# Reading a nanobody interface through its side chains

The target is a periplasmic protein from *Campylobacter concisus*, possibly a single domain of it: MNKIRFLVMLLFIVCSTYAKDINLTGFYKNEPCNISIEITKNTNKAKYFYKIVDNNQTKSQGYISSIKSNGEGEFYIKFKKIDGMYENGSIVIQNYGNSMNEYNHFEDCDSKYLKFDK

The starting nanobody, numbered sequentially like the target rather than by an antibody scheme: QVQLVESGGGLVQAGGSLRLSCAASGNIFGLGTVGWYRQTPGSQRELVATIENVNSDYAGNTNYVDSVKGRFTISGDNAKNTVYLQMSSLKPEDTAVYYCNLTRPRVSTGGLKDYWGQGTQVTVSS

Predicted structure:
């Protein structure tokens, strides 16, 4: 049972419950690049599964192993090697670094940051 | 609230070294670019160095202004939510207040958002 309380001794508990109480489940779409992120809970409710689909083929899937609050209602989320942020039903991922980082997760998509909406 | 806190400034003789730290409250380095800037009284802030992808498994990409290339190194420590500026072969011209900046996308709008620290004084005596 999570209750919001404004007691000084309970501040850490309130911060922890915010991080644990978000619900990432859903289907998120980047329309311009035709990429989707599907997030489900597994039978163990401690972890989320994700599946990223690029042009009808699975690009990446696995556990979301890290969900960290930034203190402004956004959460850092890692999809294996793809870095992302979640806020209020949207996800932004980083597609590539600059030209010298030698990675590009979605090569046919020109944007450095990709927004996905439900 | 989200904050950047610089530390490591001080007084050092020319030719010496200092390491500045930029520590974040919470995980605000998630996506985006961290930069070090410096400012002397009466001047605009000047970019010194940038690093991208601090929290990524990929090596961060760095960039430097010509006046510090070969003397300064920017680096990140994902586990500590901290970015460093290692300054070597310091010159009196490096005397300034040094500021940490993070520029990253805001998820809800897709636009860019800036965070600034309060600054740390570096003084290089001749």
């Amino acid at each position: 049972m999570n209750k919001i309380r404004f007691l000084v001794m309970l501040l850490f508990i309130v911060c922890s419950t915010y991080a644990k109480d978000i619900n990432l489940t859903g289907f998120y779409k980047n329309e311009p690049c035709n990429i989707s992120i599907e997030i489900t809970k597994n039978t163990n409710k401690a972890k989320y599964f994700y599946k990223i689909v690029d042009n009808n083929q699975t690009k990446s899937q696995g556990y979301i192993s890290s969900i960290k609050s930034n203190g402004e209602g956004e959460f850092y989320i890692k999809f294996k090697k793809i870095d992302g942020m979640y806020e209020n039903g949207s996800i932004v991922i980083q597609n590539y670094g600059n030209s010298m980082n030698e990675y590009n997760h979605f090569e046919d998509c020109d944007s450095k940051y990709l927004k996905f909406d439900k | 609230q989200v904050q950047l806190v610089e530390s490591g400034g001080g007084l050092v003789q020319a030719g010496g070294s200092l390491r500045l730290s930029c520590a974040a409250s919470g995980n605000i380095f998630g996506l985006g670019t961290v930069g070090w800037y410096r400012q002397t009284p009466g001047s605009q802030r000047e970019l010194v160095a940038t690093i991208e992808n601090v929290n990524s498994d990929y090596a961060g990409n760095t960039n430097y202004v010509d006046s510090v290339k070969g003397r300064f190194t920017i680096s990140g420590d994902n586990a500590k939510n901290t970015v460093y500026l290692q300054m070597s072969s310091l010159k009196p011209e490096d005397t300034a207040v040094y500021y940490c900046n993070l520029t990253r996308p805001r998820v809800s709008t897709g636009g860019l958002k800036d965070y600034w620290g309060q600054g740390t004084q570096v003084t290089v005596s001749s």

All structures here are models, and every effect on binding is predicted from them rather than measured.

## 1. Position 107 in CDR3

The first mutant swaps V to N at position 107, and it ranks far worse than the starting design. The binder's V107 nestles against the target's E74, M85, Y86, E87, S90, I91 and V92. With asparagine, the model finds no reliable binding arrangement. A polar amide probably suits this enclosed, partly hydrophobic site poorly.

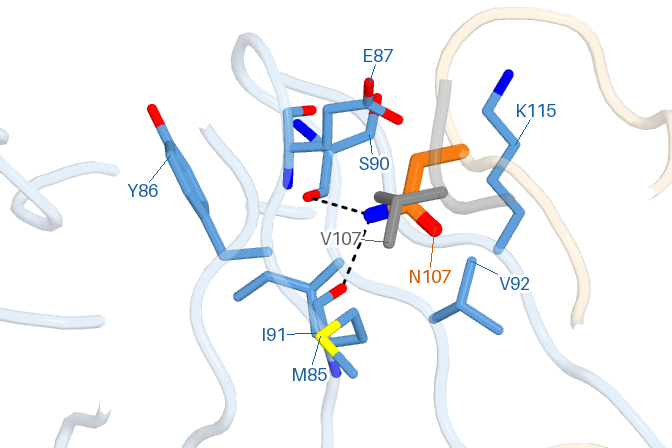
V to N at position 107 beside target M85, E87 and V92, with the old side chain gray, the new one orange and target residues blue. Here and below, any dashes link polar atoms that lie close in one sampled model; the text follows the consensus of the predictions, so the two can differ.

## 2. Positions 28 in CDR1 and 55 in CDR2

Two swaps, I to T at position 28 and N to I at position 55, together give a better predicted binder. I28 only rests against the target's N70, whereas T28 adds hydrogen bonds to it through both side chain and backbone. I55 gives up the backbone hydrogen bond that N55 makes to target Y76, but lies against both that ring and N70.

A hydroxyl beside an amide and a hydrocarbon beside a ring are both plausible matches, though their contributions cannot be separated. This mutant becomes the parent, the design on which further swaps are made.

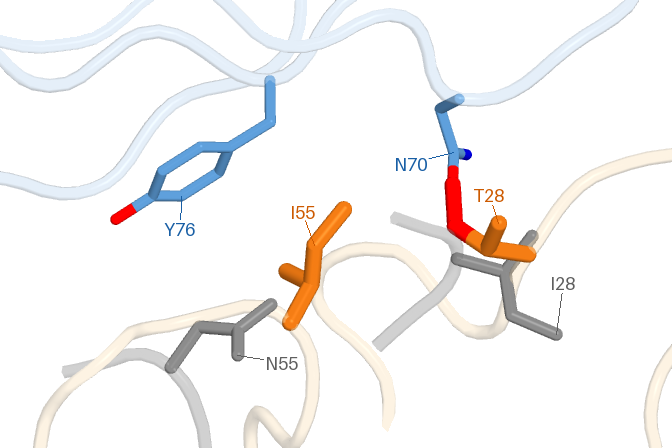
I to T at position 28 and N to I at position 55, with target N70 and Y76.

## 3. Position 110 in CDR3

Swapping G to L at position 110 is predicted to diminish binding sharply. The glycine only grazes the target's V92 and K115. Leucine presses against both, but the binder's distant N27 loses its contacts with target G71, E72 and E74. The added bulk may displace the binder, or the loop may need glycine's flexibility.

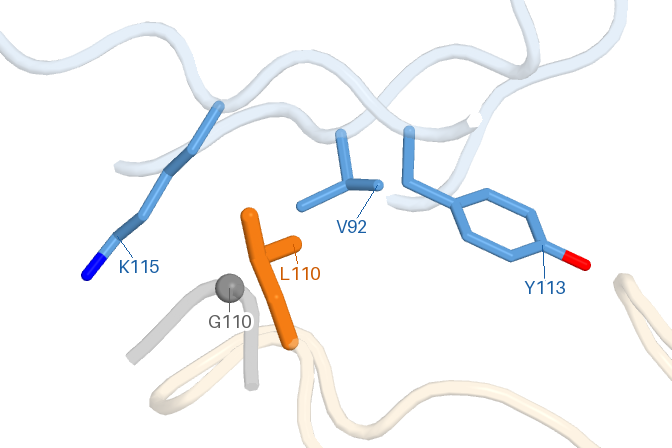
G to L at position 110, with target V92, Y113 and K115.

## 4. Positions 107 and 112 in CDR3

With V to W at position 107 and L to Y at position 112, the mutant ranks far worse. In the parent, V107 occupies its site by target M85 and V92, and L112 leans on target Y113. The mutant has no dependable modelled pose. Tryptophan may be too large, although the tyrosine could share the blame.

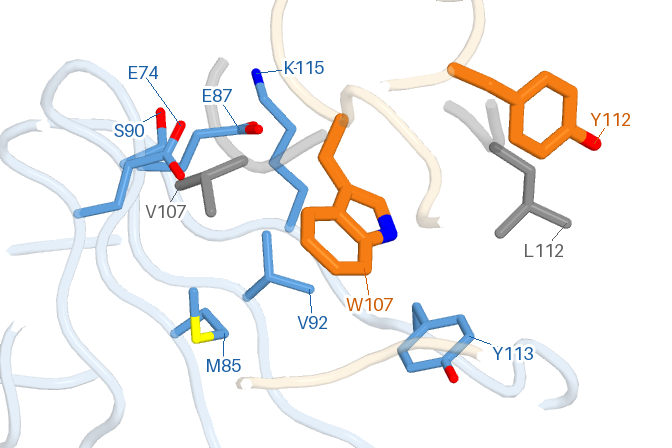
V to W at position 107 and L to Y at position 112, with target M85, V92 and Y113.

## 5. Position 104 in CDR3

R to N at position 104 makes a much poorer predicted binder. R104 forms a salt bridge with the target's E74, and the model cannot place the mutant with confidence. Asparagine has neither arginine's charge nor its reach, which suggests that this pairing helps anchor CDR3.

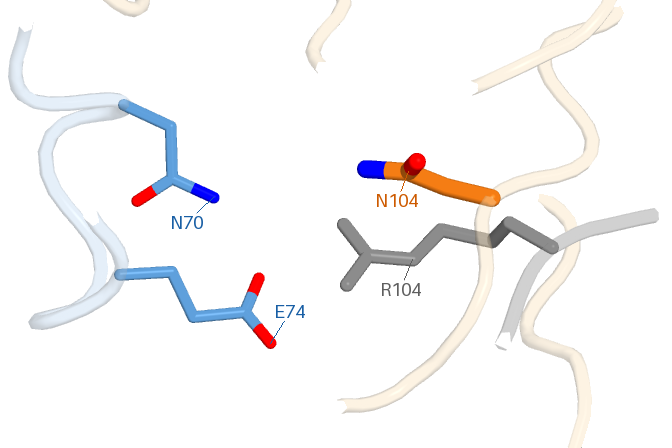
R to N at position 104, with target N70 and E74.

## 6. Positions 28 in CDR1 and 104 in CDR3

Combining T to S at position 28 with R to Y at position 104 is predicted to weaken binding greatly. No convincing pose emerges. Serine keeps a hydroxyl that might still reach target N70, but tyrosine cannot form a salt bridge with target E74. Given the previous mutant, losing the arginine is the likelier cause.

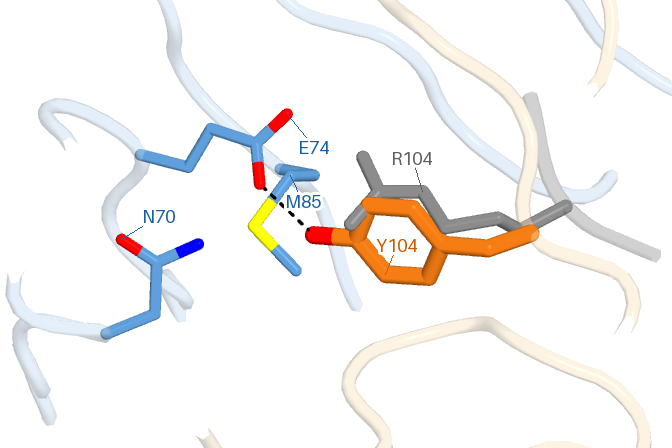
R to Y at position 104, with target N70, E74 and M85.

## 7. Position 56 in CDR2

The mutant with S to D at position 56 ranks far below the parent. S56 hydrogen-bonds to the target's D83. Aspartate instead touches target Y76 and forms a salt bridge with K78, while the binder's N27 and T28 lose hydrogen bonds. Repulsion from D83 may redirect the new carboxylate, and target K78 already has a partner in the binder's D57.

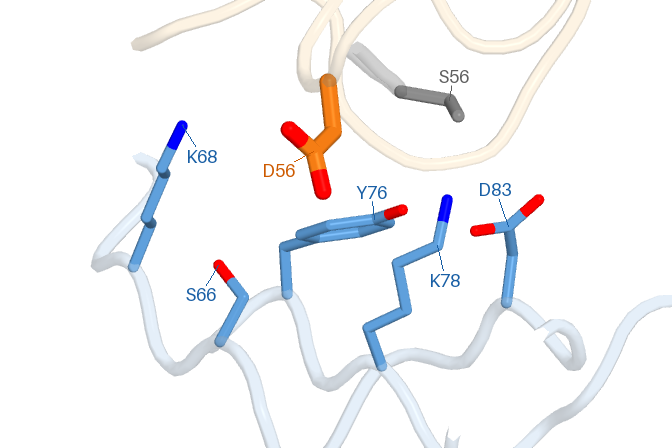
S to D at position 56, with target Y76, K78 and D83.

## 8. Positions 27 in CDR1 and 107 in CDR3

N to V at position 27 and V to I at position 107 yield a mutant predicted to bind far more weakly. Its placement on the target is uncertain. Valine cannot reproduce the side-chain hydrogen bonding available to N27, which bonds to target E74 and the backbone of G71. Isoleucine adds a carbon to an already snug site at 107. Either swap could be responsible.

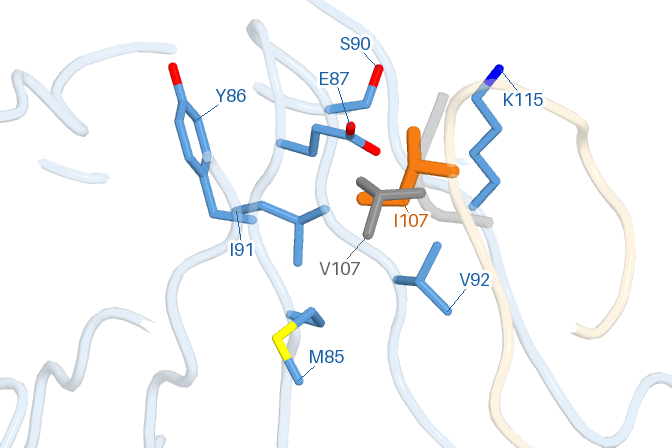
V to I at position 107, with target M85, E87, S90 and V92.

## 9. Position 27 in CDR1

N to K at position 27 is predicted to boost binding. The asparagine's hydrogen bonds disappear, but lysine stretches along the target's E72 and E74 and forms a salt bridge with E87. A flexible, positive side chain seems to suit this acidic patch in the present pose. K27 joins T28 and I55 in the new parent.

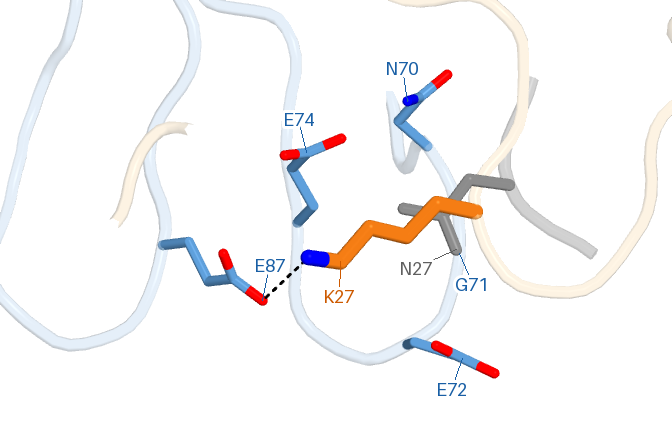
N to K at position 27, with target E72, E74 and E87.

## 10. Position 26 in CDR1

After a swap of G to D at position 26, the design ranks far worse. G26 sits at the fringe of the target's N70, G71 and E72, and the mutant has no trustworthy pose. Aspartate might be repelled by E72, or might resist a backbone shape that glycine allows.

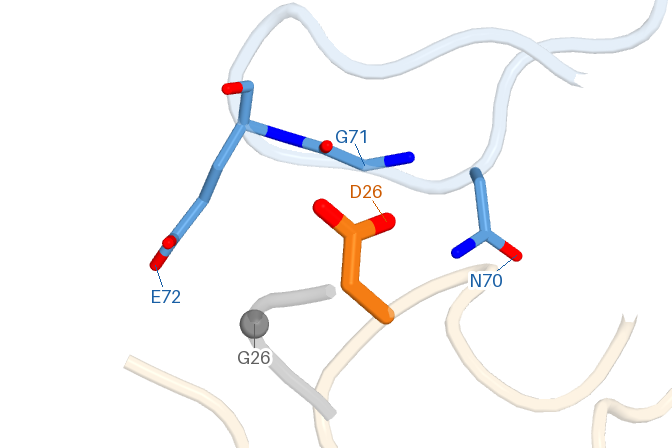
G to D at position 26, with the mutant laid onto the parent's pose beside target N70, G71 and E72.

## 11. Positions 27 in CDR1 and 105 in CDR3

This mutant has K to N at position 27 and P to V at position 105, and it is a poorer predicted binder. Asparagine only skims the acidic patch, and the salt bridge to target E87 is gone. V105 touches target V92 and Y113, as proline does. The decline fits the ninth mutant's preference for lysine over asparagine, though losing proline's rigidity may also matter.

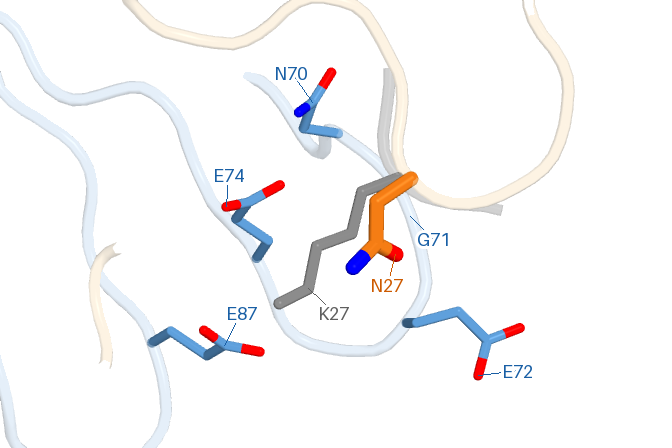
K to N at position 27, with target E72, E74 and E87.

## 12. Positions 26 in CDR1 and 52 in CDR2

Pairing G to D at position 26 with E to D at position 52 is predicted to diminish binding severely. The parent's E52 hydrogen-bonds to target N98 and forms a salt bridge with K112, while the mutant gives no credible pose. A shorter acid might fall short of these partners, but D26 alone is similarly damaging, so this says little about position 52.

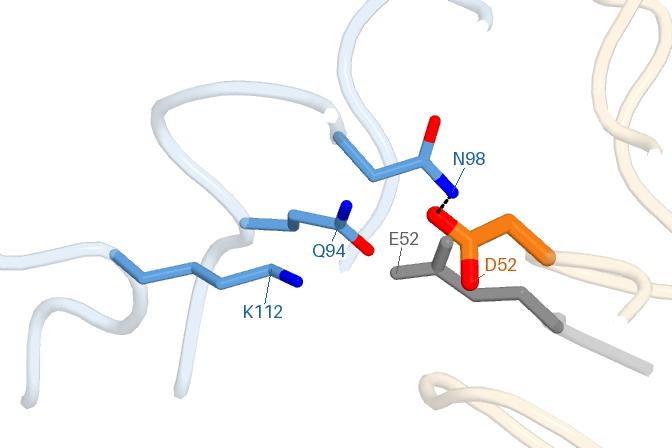
E to D at position 52, with target Q94, N98 and K112.

## 13. Positions 27 in CDR1 and 106 in CDR3

With K to Y at position 27 and R to V at position 106, the mutant is predicted to bind more tightly. The binder shifts on the target. Y27 leaves the acidic patch to rest on target N70 and hydrogen-bond to Y76. The binder's T28 gains a backbone hydrogen bond to Y76 while losing some of its bonds to N70.

Position 106 makes only glancing contact before and after. The rearranged CDR1 is therefore a tempting explanation, but neither swap is tested alone. Both carry forward into the new parent.

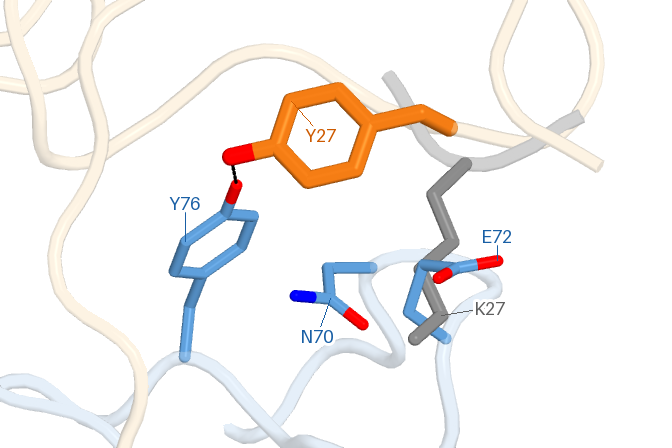
K to Y at position 27, with the old binder laid onto the new pose beside target N70, E72 and Y76.

## 14. Position 107 in CDR3

V to Y at position 107 ranks far worse. In the shifted parent, V107 still fills its site and also makes a backbone hydrogen bond to target E74. Tyrosine leaves the model without a convincing complex. Taken with the asparagine, tryptophan and isoleucine mutants, this suggests a site that wants something both small and nonpolar.

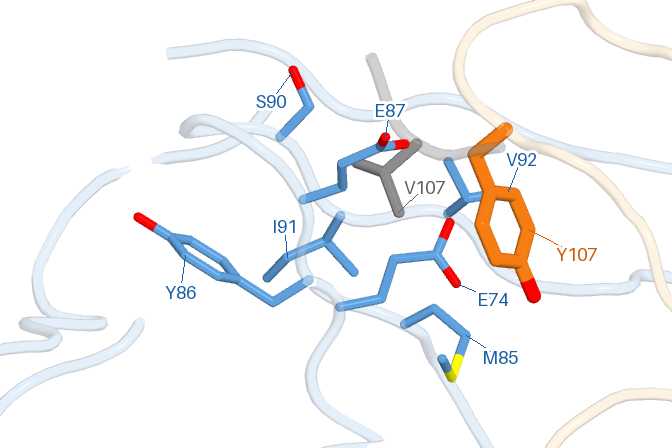
V to Y at position 107, with target E74, M85, E87 and V92.

## 15. Position 55 in CDR2

A much poorer predicted binder results from I to D at position 55. Like isoleucine, aspartate touches target Y76 and makes a backbone hydrogen bond to K78, and it even adds a salt bridge with K68. The contacts alone do not explain the drop. Stripping water from a carboxylate beside an aromatic ring may cost more than the bridge repays.

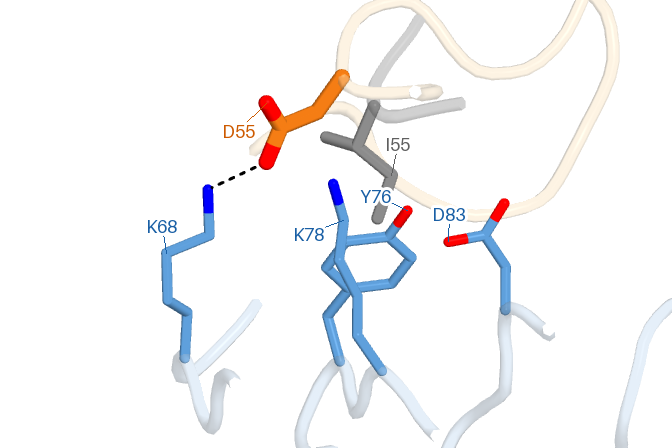
I to D at position 55, with target K68, Y76 and K78.

## 16. Positions 27 in CDR1 and 115 in CDR3

Y to R at position 27, together with Y to R at position 115, is predicted to weaken binding markedly. R27 forms salt bridges with the target's E72, E74 and E87, but Y27's hydrogen bond to target Y76 is lost, as are those from the binder's T28 and G30. Y115 only brushes target E72, and R115 finds no lasting partner. The new bridges apparently cannot offset the loosened hold on Y76, the change at 115, or both.

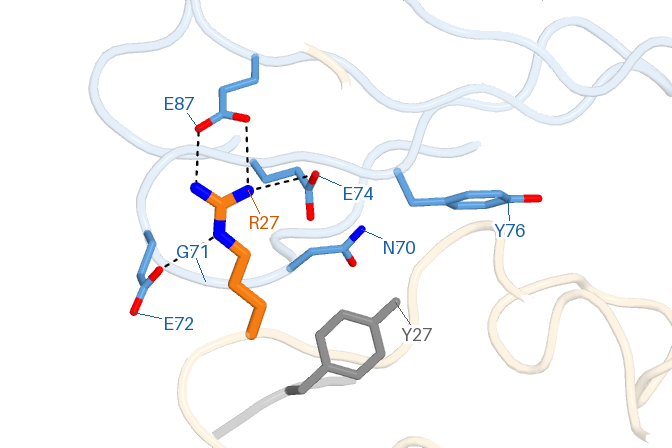
Y to R at position 27, with target E72, E74, Y76 and E87.

## 17. Positions 28 and 30 in CDR1

The mutant carrying T to R at position 28 and G to L at position 30 ranks far worse. R28 keeps the backbone pairing with target N70 but brings its positive charge close to target K68. L30 lies against N70 and Y76, yet the hydrogen bonds to Y76 from binder positions 27, 28 and 30 all disappear. Repulsion and crowding may both contribute.

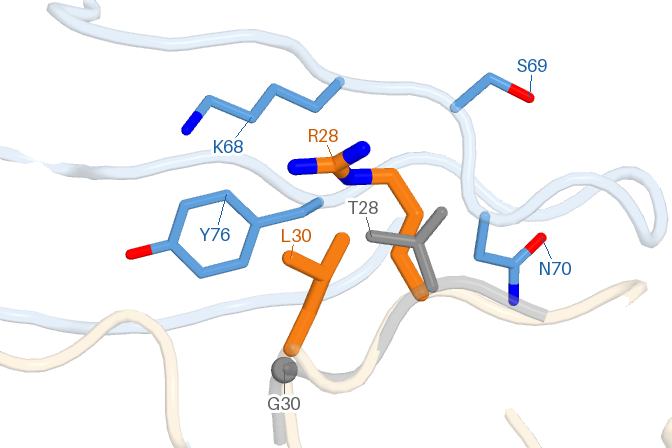
T to R at position 28 and G to L at position 30, with target K68, N70 and Y76.

## 18. Positions 53 in CDR2 and 108 in CDR3

N to H at position 53 plus S to N at position 108 gives a mutant predicted to bind more weakly. N53 hydrogen-bonds to the target's D83 and Q94, whereas histidine holds no steady contact. N108 keeps serine's backbone hydrogen bond to target K115 and adds a hydrogen bond to E87. The loss at 53 is the more plausible cause, although the swaps are not separated.

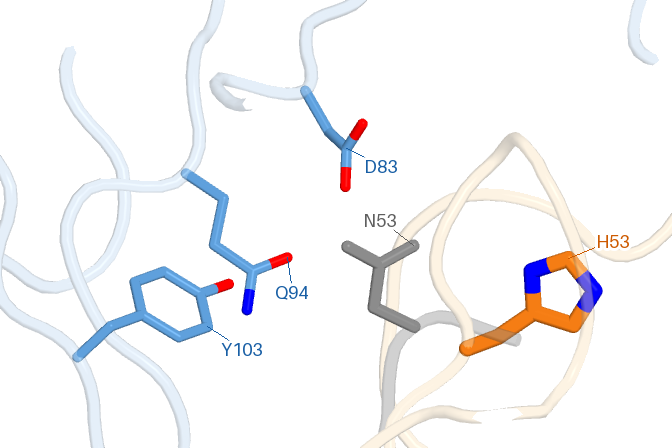
N to H at position 53, with target D83, Q94 and Y103.

## What this target wants from a binder

The best design is the thirteenth mutant: QVQLVESGGGLVQAGGSLRLSCAASGYTFGLGTVGWYRQTPGSQRELVATIENVISDYAGNTNYVDSVKGRFTISGDNAKNTVYLQMSSLKPEDTAVYYCNLTRPVVSTGGLKDYWGQGTQVTVSS

It differs from the start by Y27, T28, I55 and V106, ranks far better, and has a confidently modelled interface.

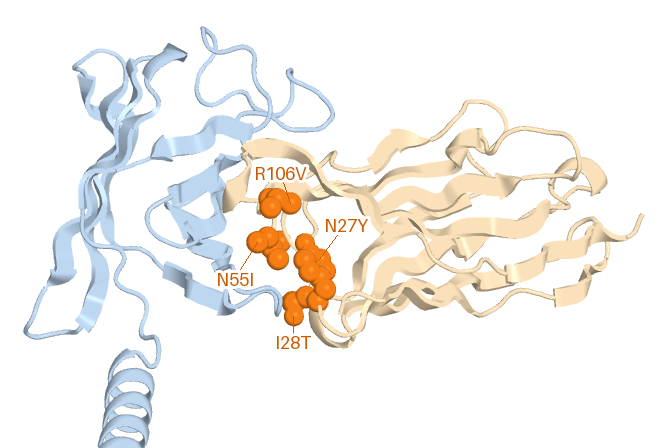
The whole final complex, with the target pale blue, the binder pale orange and the side chains that differ from the start as orange spheres.

In CDR3, the predictions favor a small, nonpolar valine at 107 against target M85 and V92, and arginine at 104 to pair with target E74.

In CDR1, they favor a close fit around target N70 and Y76, with tyrosine at 27, threonine at 28, and glycine kept at 26 and 30. Lysine at 27 offers a lower-ranking alternative that reaches target E87.

In CDR2, they favor nonpolar I55 against target Y76, and small, neutral hydrogen-bonding side chains at 53 and 56, near target D83. The best design also retains salt bridges from E52 to target K112 and from D57 to target K78, though neither is tested in isolation.

The predictions argue against acids at 26, 55 and 56, bulk at 107 and 110, and probably a positive charge at 28. An extra salt bridge is not enough to recommend a swap, since several mutants gain one and still rank far worse.